A lone tryptophan, set among leucines on the C-terminal helix, marks the site on this target, an ArsR family HTH-domain transcriptional regulator from Methanohalarchaeum thermophilum.

Target sequence: MDSSDDIGLVRKIGNKYNIEILSEIQDRKTVGKVTESLDIPIATCYRRFDELKEIGLVEEVGRTLSEKGGDVKLYRSKVSQIKINLNNDDIEIELEENKKEEKDHLAELWDDLK

The starting design is an 85-residue, three-helix minibinder: SLKREKRLAQIFYEIAFNHGIPLPLPSEVNDEEDLKEYRKGLKKVLNIFISLVDELIEETDSEEKQKDYEEMRSIGYNELKKLEQ

Modelled complex:
Amino acid sequence: MDSSDDIGLVRKIGNKYNIEILSEIQDRKTVGKVTESLDIPIATCYRRFDELKEIGLVEEVGRTLSEKGGDVKLYRSKVSQIKINLNNDDIEIELEENKKEEKDHLAELWDDLK
Amino acid sequence: SLKREKRLAQIFYEIAFNHGIPLPLPSEVNDEEDLKEYRKGLKKVLNIFISLVDELIEETDSEEKQKDYEEMRSIGYNELKKLEQ
């Protein structure tokens, strides 16, 4: 990714709520759970999720039951760290993969039971 | 308890969704053929559930976490035992 693409990515990541959303979905969650946790408007949250999916930082990873009996999508951040290198006239972004797996999500669901 | 059963059902359906296993909702089980399909799907889900819990046991150094995960595994085995009727 060249420097102009990296700068564009930095600006998109910096849009309101995007960092908070990435942090919130290190373990997979529904959009509804994120709106509750971060207290953000639902329509805004869906737009941010769409943007984050478009730039490749968020992915759909499964489905769960909603409280209403239907199934809803689960999303997670593809990245666990975002590093911005400020080197003279060059800006570089380094992305670290999120390594949380299905077993980690299972452990989270079990902990919520307690 | 009702909360525990609801969360376990959520866990089992998530596993079913993630692994492409047909698992009818309890409200969709109306006759013997539905029950047979449910038991077939649940057995597959429970084997995956136990496998995931075994991974958690292997990775943890925490005595408290290990006890939690062993309880989870016991639940999985007990549910499998019920299916052996």

All structures and effects here are computed, and none is confirmed by experiment. Each mutant adds binder substitutions to the baseline, the best design so far.

## Mutant 1

What does L8M/H19Y/E59Q do in helices 1 and 2?

It is predicted to be deleterious. M8 reaches target L113, but Y19 loses histidine's hydrogen bond to target E102, and uncharged Q59 loses the salt bridge to target K103. The added packing may not repay these polar losses.

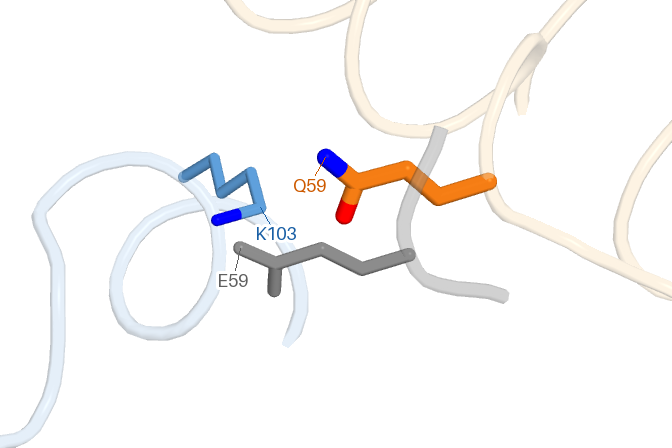
E59Q beside target K103, with the old side chain gray, the new one orange and target residues blue. Throughout, dashed lines are the polar contacts of just the one model drawn; the discussion ignores those that don't recur across predictions.

## Mutant 2

How does Q10L/E55T/E71D, one substitution per helix, fare?

The predicted effect is neutral. L10 trades a hydrogen bond to target T64 for packing against target L65, and the shorter D71 lets go of target W110. T55 removes a negative charge near target E101, which may compensate.

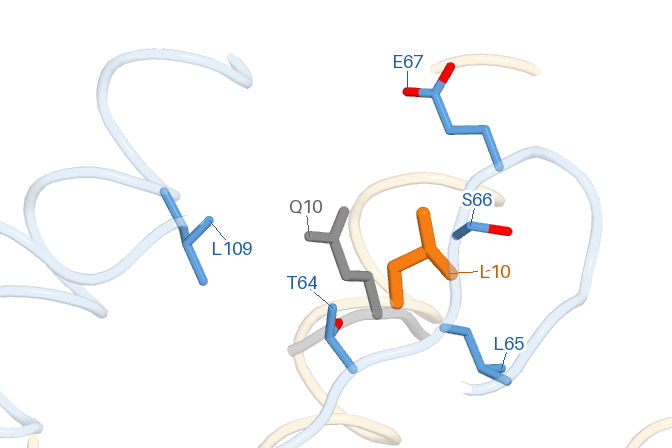
Q10L near target T64 and L65.

## Mutant 3

What follows from R7K/Y13H in helix 1 with L56Y in helix 2?

This mutant is far inferior by the score. K7 keeps the salt bridge to target D112 but loses arginine's packing and backbone hydrogen bond with target L109. H13 and Y56 keep their partners, though tyrosine may be too bulky against target K103 and A107.

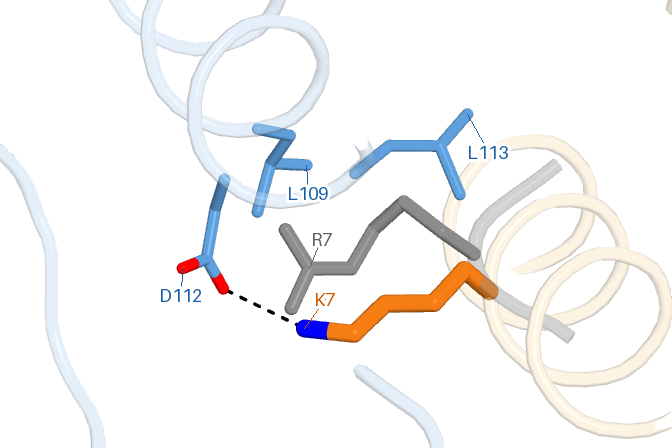
R7K with target L109, D112 and L113.

## Mutant 4

Do the hydrophobic exchanges L8I/F49I/M72L, one per helix, matter?

Together they are predicted to be harmless. I49 and L72 draw back from target L106, while I8 gains target L113. New hydrogen bonds from binder R4, R7 and Q10 to the target backbone may offset the losses.

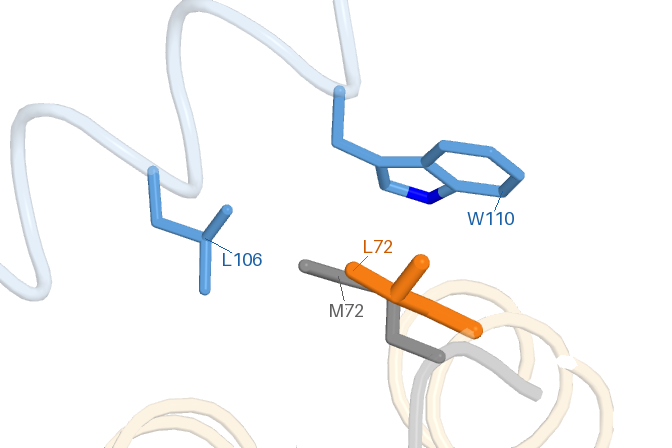
M72L beside target L106 and W110.

## Mutant 5

What happens when helix 2 takes L52Y/E55K/L56F?

The change is predicted to be very harmful, and no reliable complex emerges. The original leucines lie against the target helix between E102 and A107. Two rings could crowd that surface, and K55 could repel target K103.

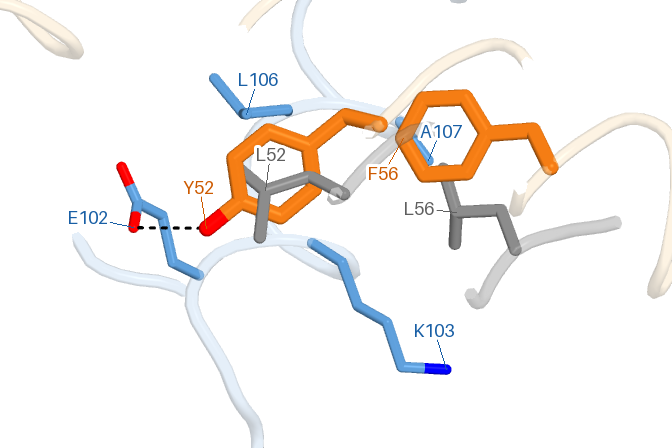
L52Y and L56F with target E102, K103, L106 and A107.

## Mutant 6

How about E14W/F17W in helix 1 with K65H in helix 3?

The set is predicted to be strongly deleterious. W14 touches a broad patch but gives up glutamate's hydrogen bonds to target T64 and H105. W17 loses target L65, and H65 loses the salt bridge to target D111. Wider contact seems a poor replacement for matched polar partners.

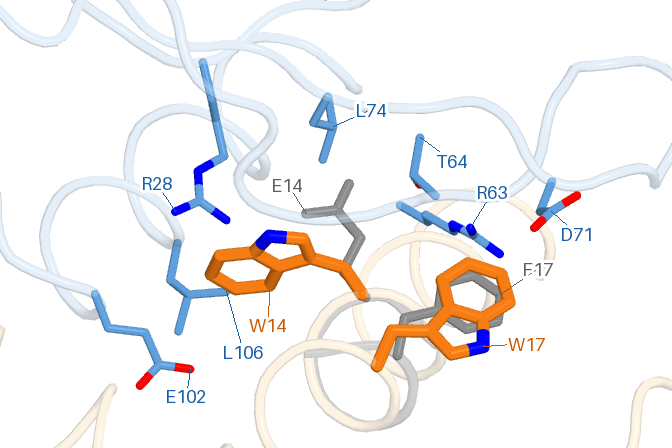
E14W and F17W among target R28, R63, T64 and L74.

## Mutant 7

Where does I15K/D68L/E71S, in helices 1 and 3, lead?

By the score it is far inferior, and the binder cannot be placed with confidence. L68 cannot keep aspartate's salt bridge to target K114, and S71 shortens a side chain that rested on target W110. I15 hardly meets the target, so lysine there may disturb the binder's own fold.

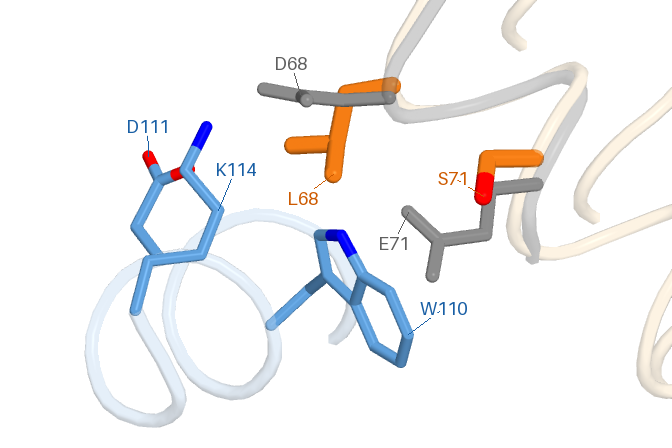
D68L and E71S laid onto the baseline pose, near target W110, D111 and K114.

## Mutant 8

What comes of N18D in helix 1 with L25P/D61S in the loops?

The combination is predicted to be beneficial and becomes the baseline. D18 exchanges a hydrogen bond to target E102 for a salt bridge to target R28, although E102's like charge stays close. P25 settles against target L65, binder Y13 gains a hydrogen bond to target D71, and S61 makes no lasting contact. The bridge and loop packing plausibly both contribute.

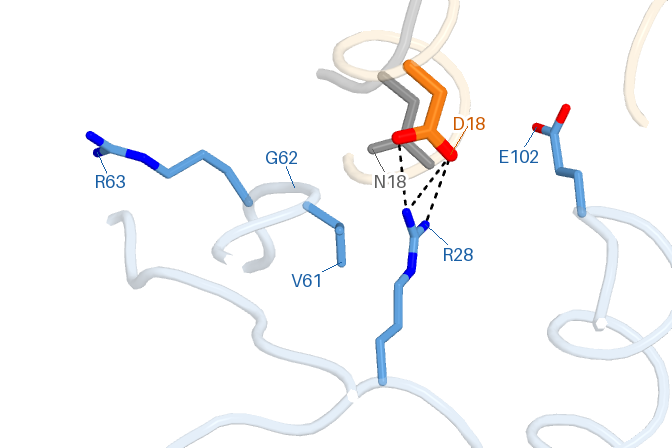
N18D with target R28 and E102.

## Mutant 9

How does R4K/I11L/L52W, in helices 1 and 2, compare?

It is predicted to be very harmful. K4, like the arginine, only grazes the target. L11 loses target L109, W52 loses target K103, and binder E14 and H19 lose hydrogen bonds to target H105 and E102. The large indole may push the surfaces out of alignment.

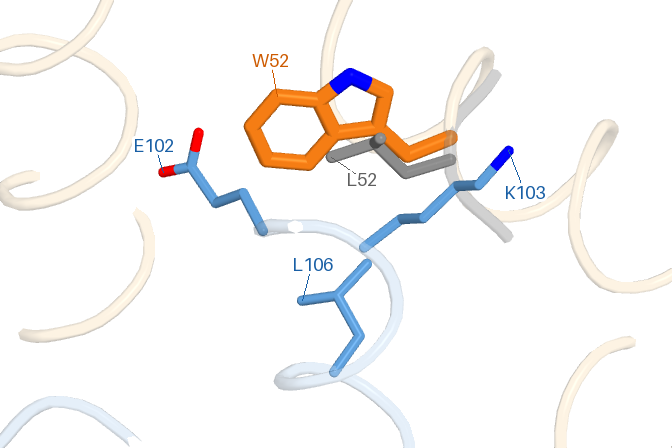
L52W beside target E102, K103 and L106.

## Mutant 10

What is the effect of K6F/K43I/D68S, spread over the three helices?

These substitutions are predicted to be helpful, and all join the baseline. F6 lies across target L65, S66 and E67, where lysine merely brushed E67. S68 gives up a salt bridge to target K114, but hydrogen-bonds to target W110 and removes a like charge near target D111. I43 has no steady target contact, so the other two are likelier contributors.

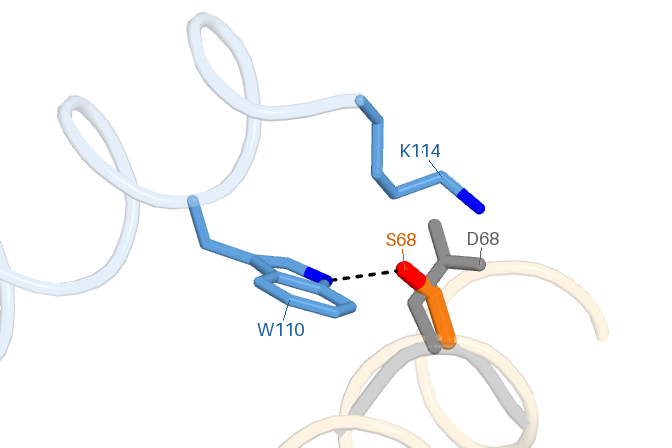
D68S with target W110 and K114.

## Mutant 11

What if helices 1 and 2 receive I15K/D18N/E59R?

The result is far inferior by the score, with no dependable pose. N18 removes the charge that paired with target R28, and R59 sets a positive charge by target K103. I15K also appears in mutant 7, which likewise loses its pose, making it a suspect without isolating it.

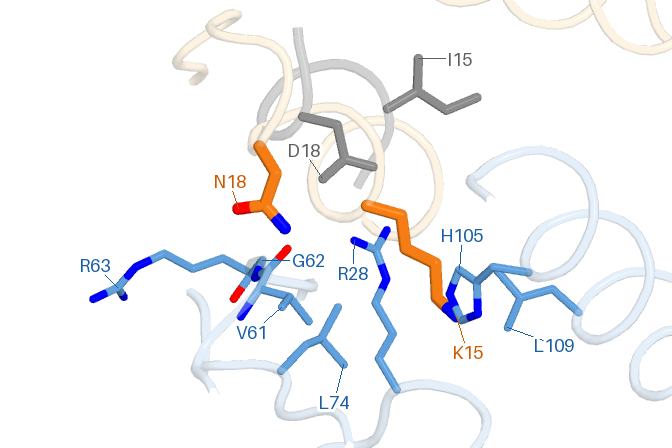
D18N and I15K laid onto the baseline pose, near target R28, H105 and L109.

## Mutant 12

How do three leucines, R4L/V53L/E55L, perform in helices 1 and 2?

They are predicted to be highly deleterious. Position 4 shifts from target L113 to W110, L53 reaches target L106, and L55 stays against target K103. Elsewhere, binder L8 and P25 lose their packing and S68 loses its backbone hydrogen bond, suggesting that the binder sits differently.

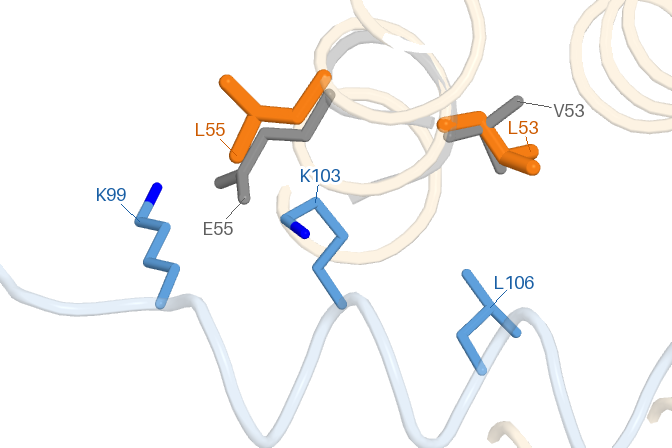
E55L and V53L near target K99, K103 and L106, with the old binder laid onto the new pose.

## Mutant 13

Does E59L/K65R/I75V, in helices 2 and 3, make a difference?

It is predicted to be neutral, so the baseline stands. L59 still touches target K103 without the salt bridge, R65 forms a bridge to target D111, and V75 stays on target W110. One ion pair may make up for the other.

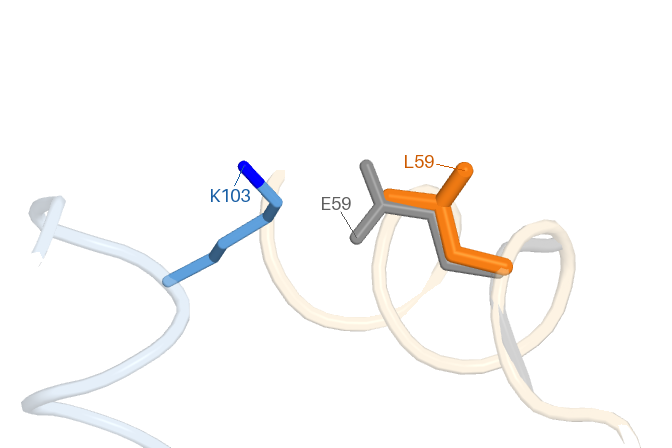
E59L beside target K103.

## Mutant 14

What does R7G/L56Y/I75L do across the three helices?

The prediction is a very harmful effect. G7 nearly loses target L113, and glycine tends to weaken helices. Y56 moves from target A107 to L106, which binder F49 leaves, hinting at crowding. L75 keeps target W110.

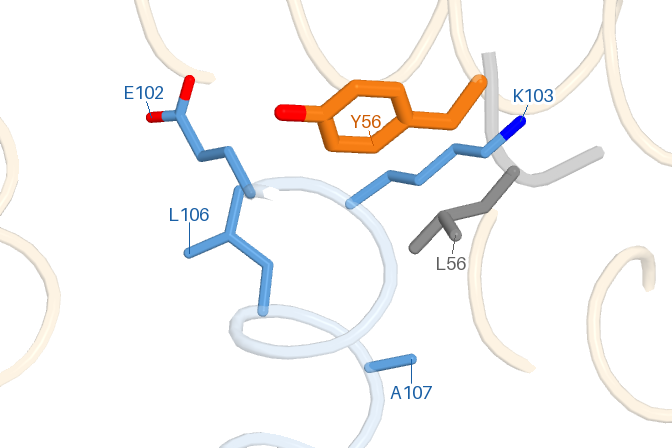
L56Y among target E102, K103, L106 and A107.

## Mutant 15

How does Y13M/D18Q in helix 1 work with P25Y in the loop?

The score rates it inferior. M13 keeps target L65 but loses target R63, T64 and D71, although Y25 takes over the hydrogen bond to D71. Q18 only hydrogen-bonds to target R28, and binder E14 loses its bridge there too. Losing both ion pairs is a plausible cost.

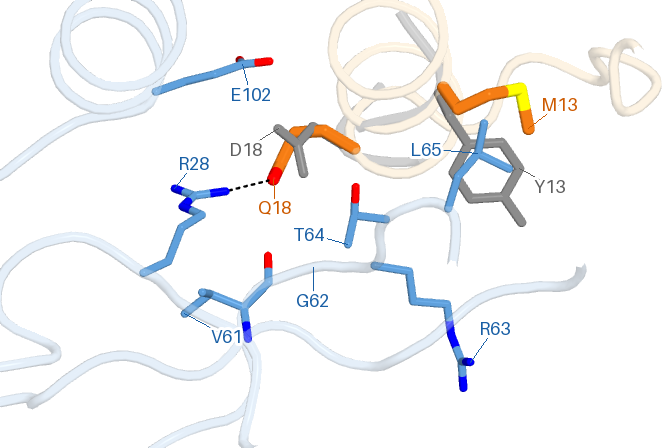
Y13M and D18Q with target R28, R63, T64 and L65.

## Mutant 16

What about L8W/F17M in helix 1 with K65R in helix 3?

This set is predicted to be harmless but is not kept. W8 spans target W110 and L113, M17 retains target R63 while losing G62, and R65 again pairs with target D111. Position 8 appears to have room for a large ring.

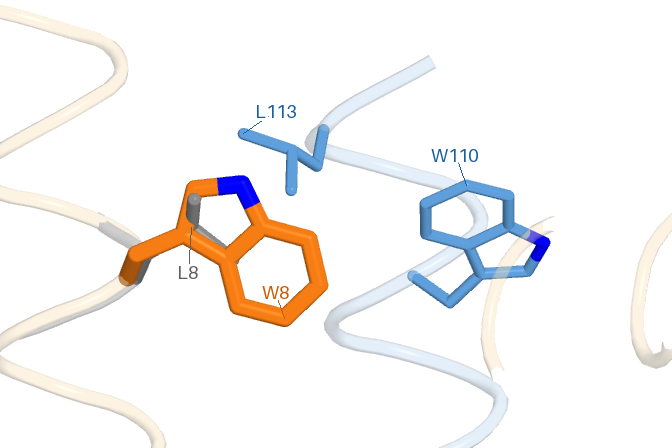
L8W beside target W110 and L113.

## Mutant 17

How does A9R/F17W/K65Q, in helices 1 and 3, turn out?

Its predicted effect is neutral. R9 and Q65 only skim the target, and W17 covers target G62 and R63 as phenylalanine does. This tolerance points toward E14W as the main problem in mutant 6, although the baselines differ.

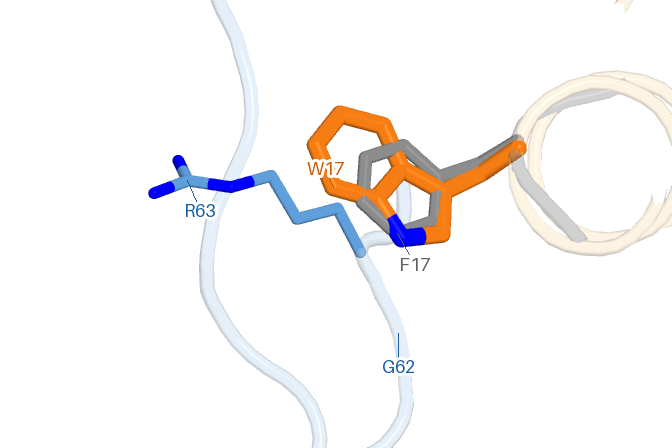
F17W against target G62 and R63.

## Mutant 18

What results from L52F/L56F in helix 2 with E71D in helix 3?

The mutant is predicted to be deleterious. Both rings keep the leucines' partners, and F56 adds target L106, but binder F49 loses that residue. Binder D71 loses the bridge to target K114 and most contact with target W110. Since E71D is tolerated in mutant 2, crowding by the rings seems the likelier cause.

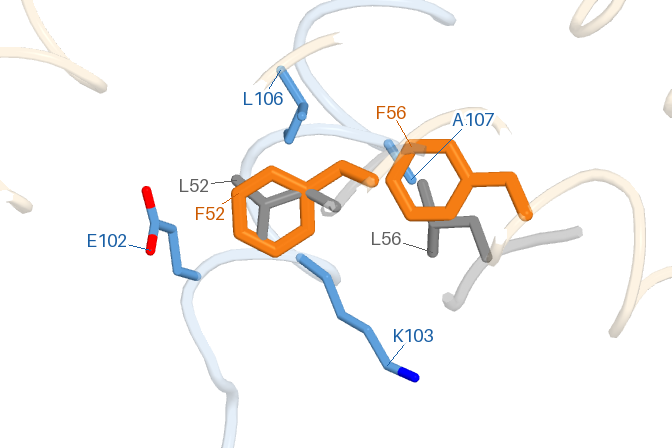
L52F and L56F with target E102, K103, L106 and A107.

## Mutant 19

How does E14Y/E71V/M72V, in helices 1 and 3, measure up?

It is far inferior by the score. Y14 packs widely and hydrogen-bonds to target R28, but forfeits the salt bridge there and the hydrogen bonds to target T64 and H105. V71 leaves the interface, and V72 loses target L106. As with E14W, a ring seems unable to replace glutamate's polar network.

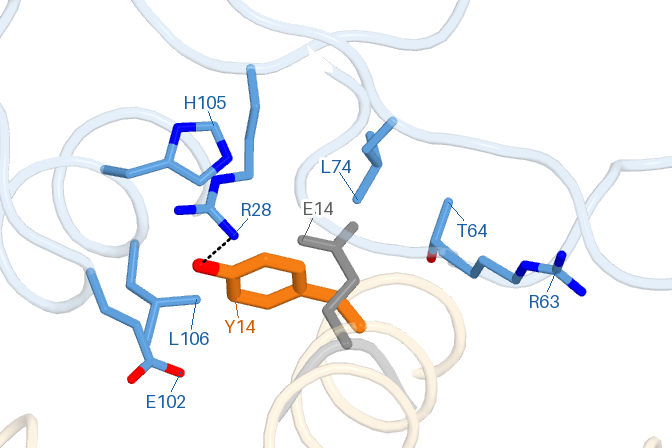
E14Y among target R28, T64, L74 and H105.

## The overall best

The best design carries N18D/L25P/D61S and K6F/K43I/D68S. It is far superior to the start by the score, with a confidently predicted interface.

Final sequence: SLKREFRLAQIFYEIAFDHGIPLPPPSEVNDEEDLKEYRKGLIKVLNIFISLVDELIEETSSEEKQKSYEEMRSIGYNELKKLEQ

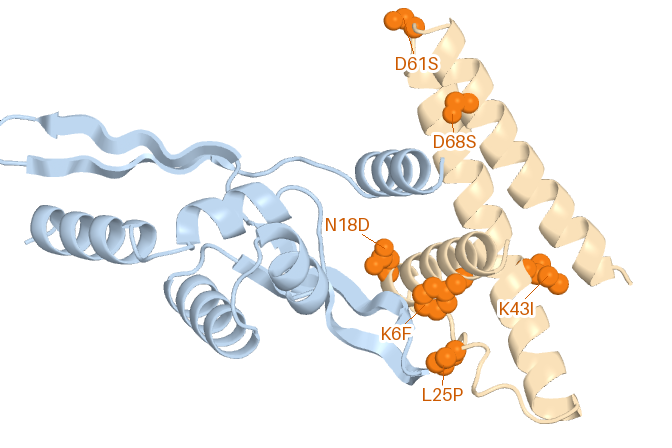
The final complex, target pale blue and binder pale orange, with side chains that differ from the start as orange spheres.

## What does this target want from a binder?

Because substitutions come in groups, the preferences at single positions are inferences. Near target R28, the predictions favor acidic side chains at binder positions 14 and 18, with E14 also hydrogen-bonding to target T64 and H105. Binder H19 supplies a hydrogen bond to target E102. Along target G62 to E67, they favor cover from binder F6, Y13, P25 and a hydrophobic residue at 17.

On the target's C-terminal helix, they favor leucines at binder 52 and 56 around target K103, L106 and A107, and arginines at 4 and 7 beside target L113. Target W110 is enclosed by the binder's small, polar S68 together with Y69, E71, M72 and I75. Binder positions 8, 17 and 65 accept some variety.

The predictions argue against aromatic rings at binder 14, 52 or 56, lysine at 15, and extra packing gained at the expense of the polar network around target R28.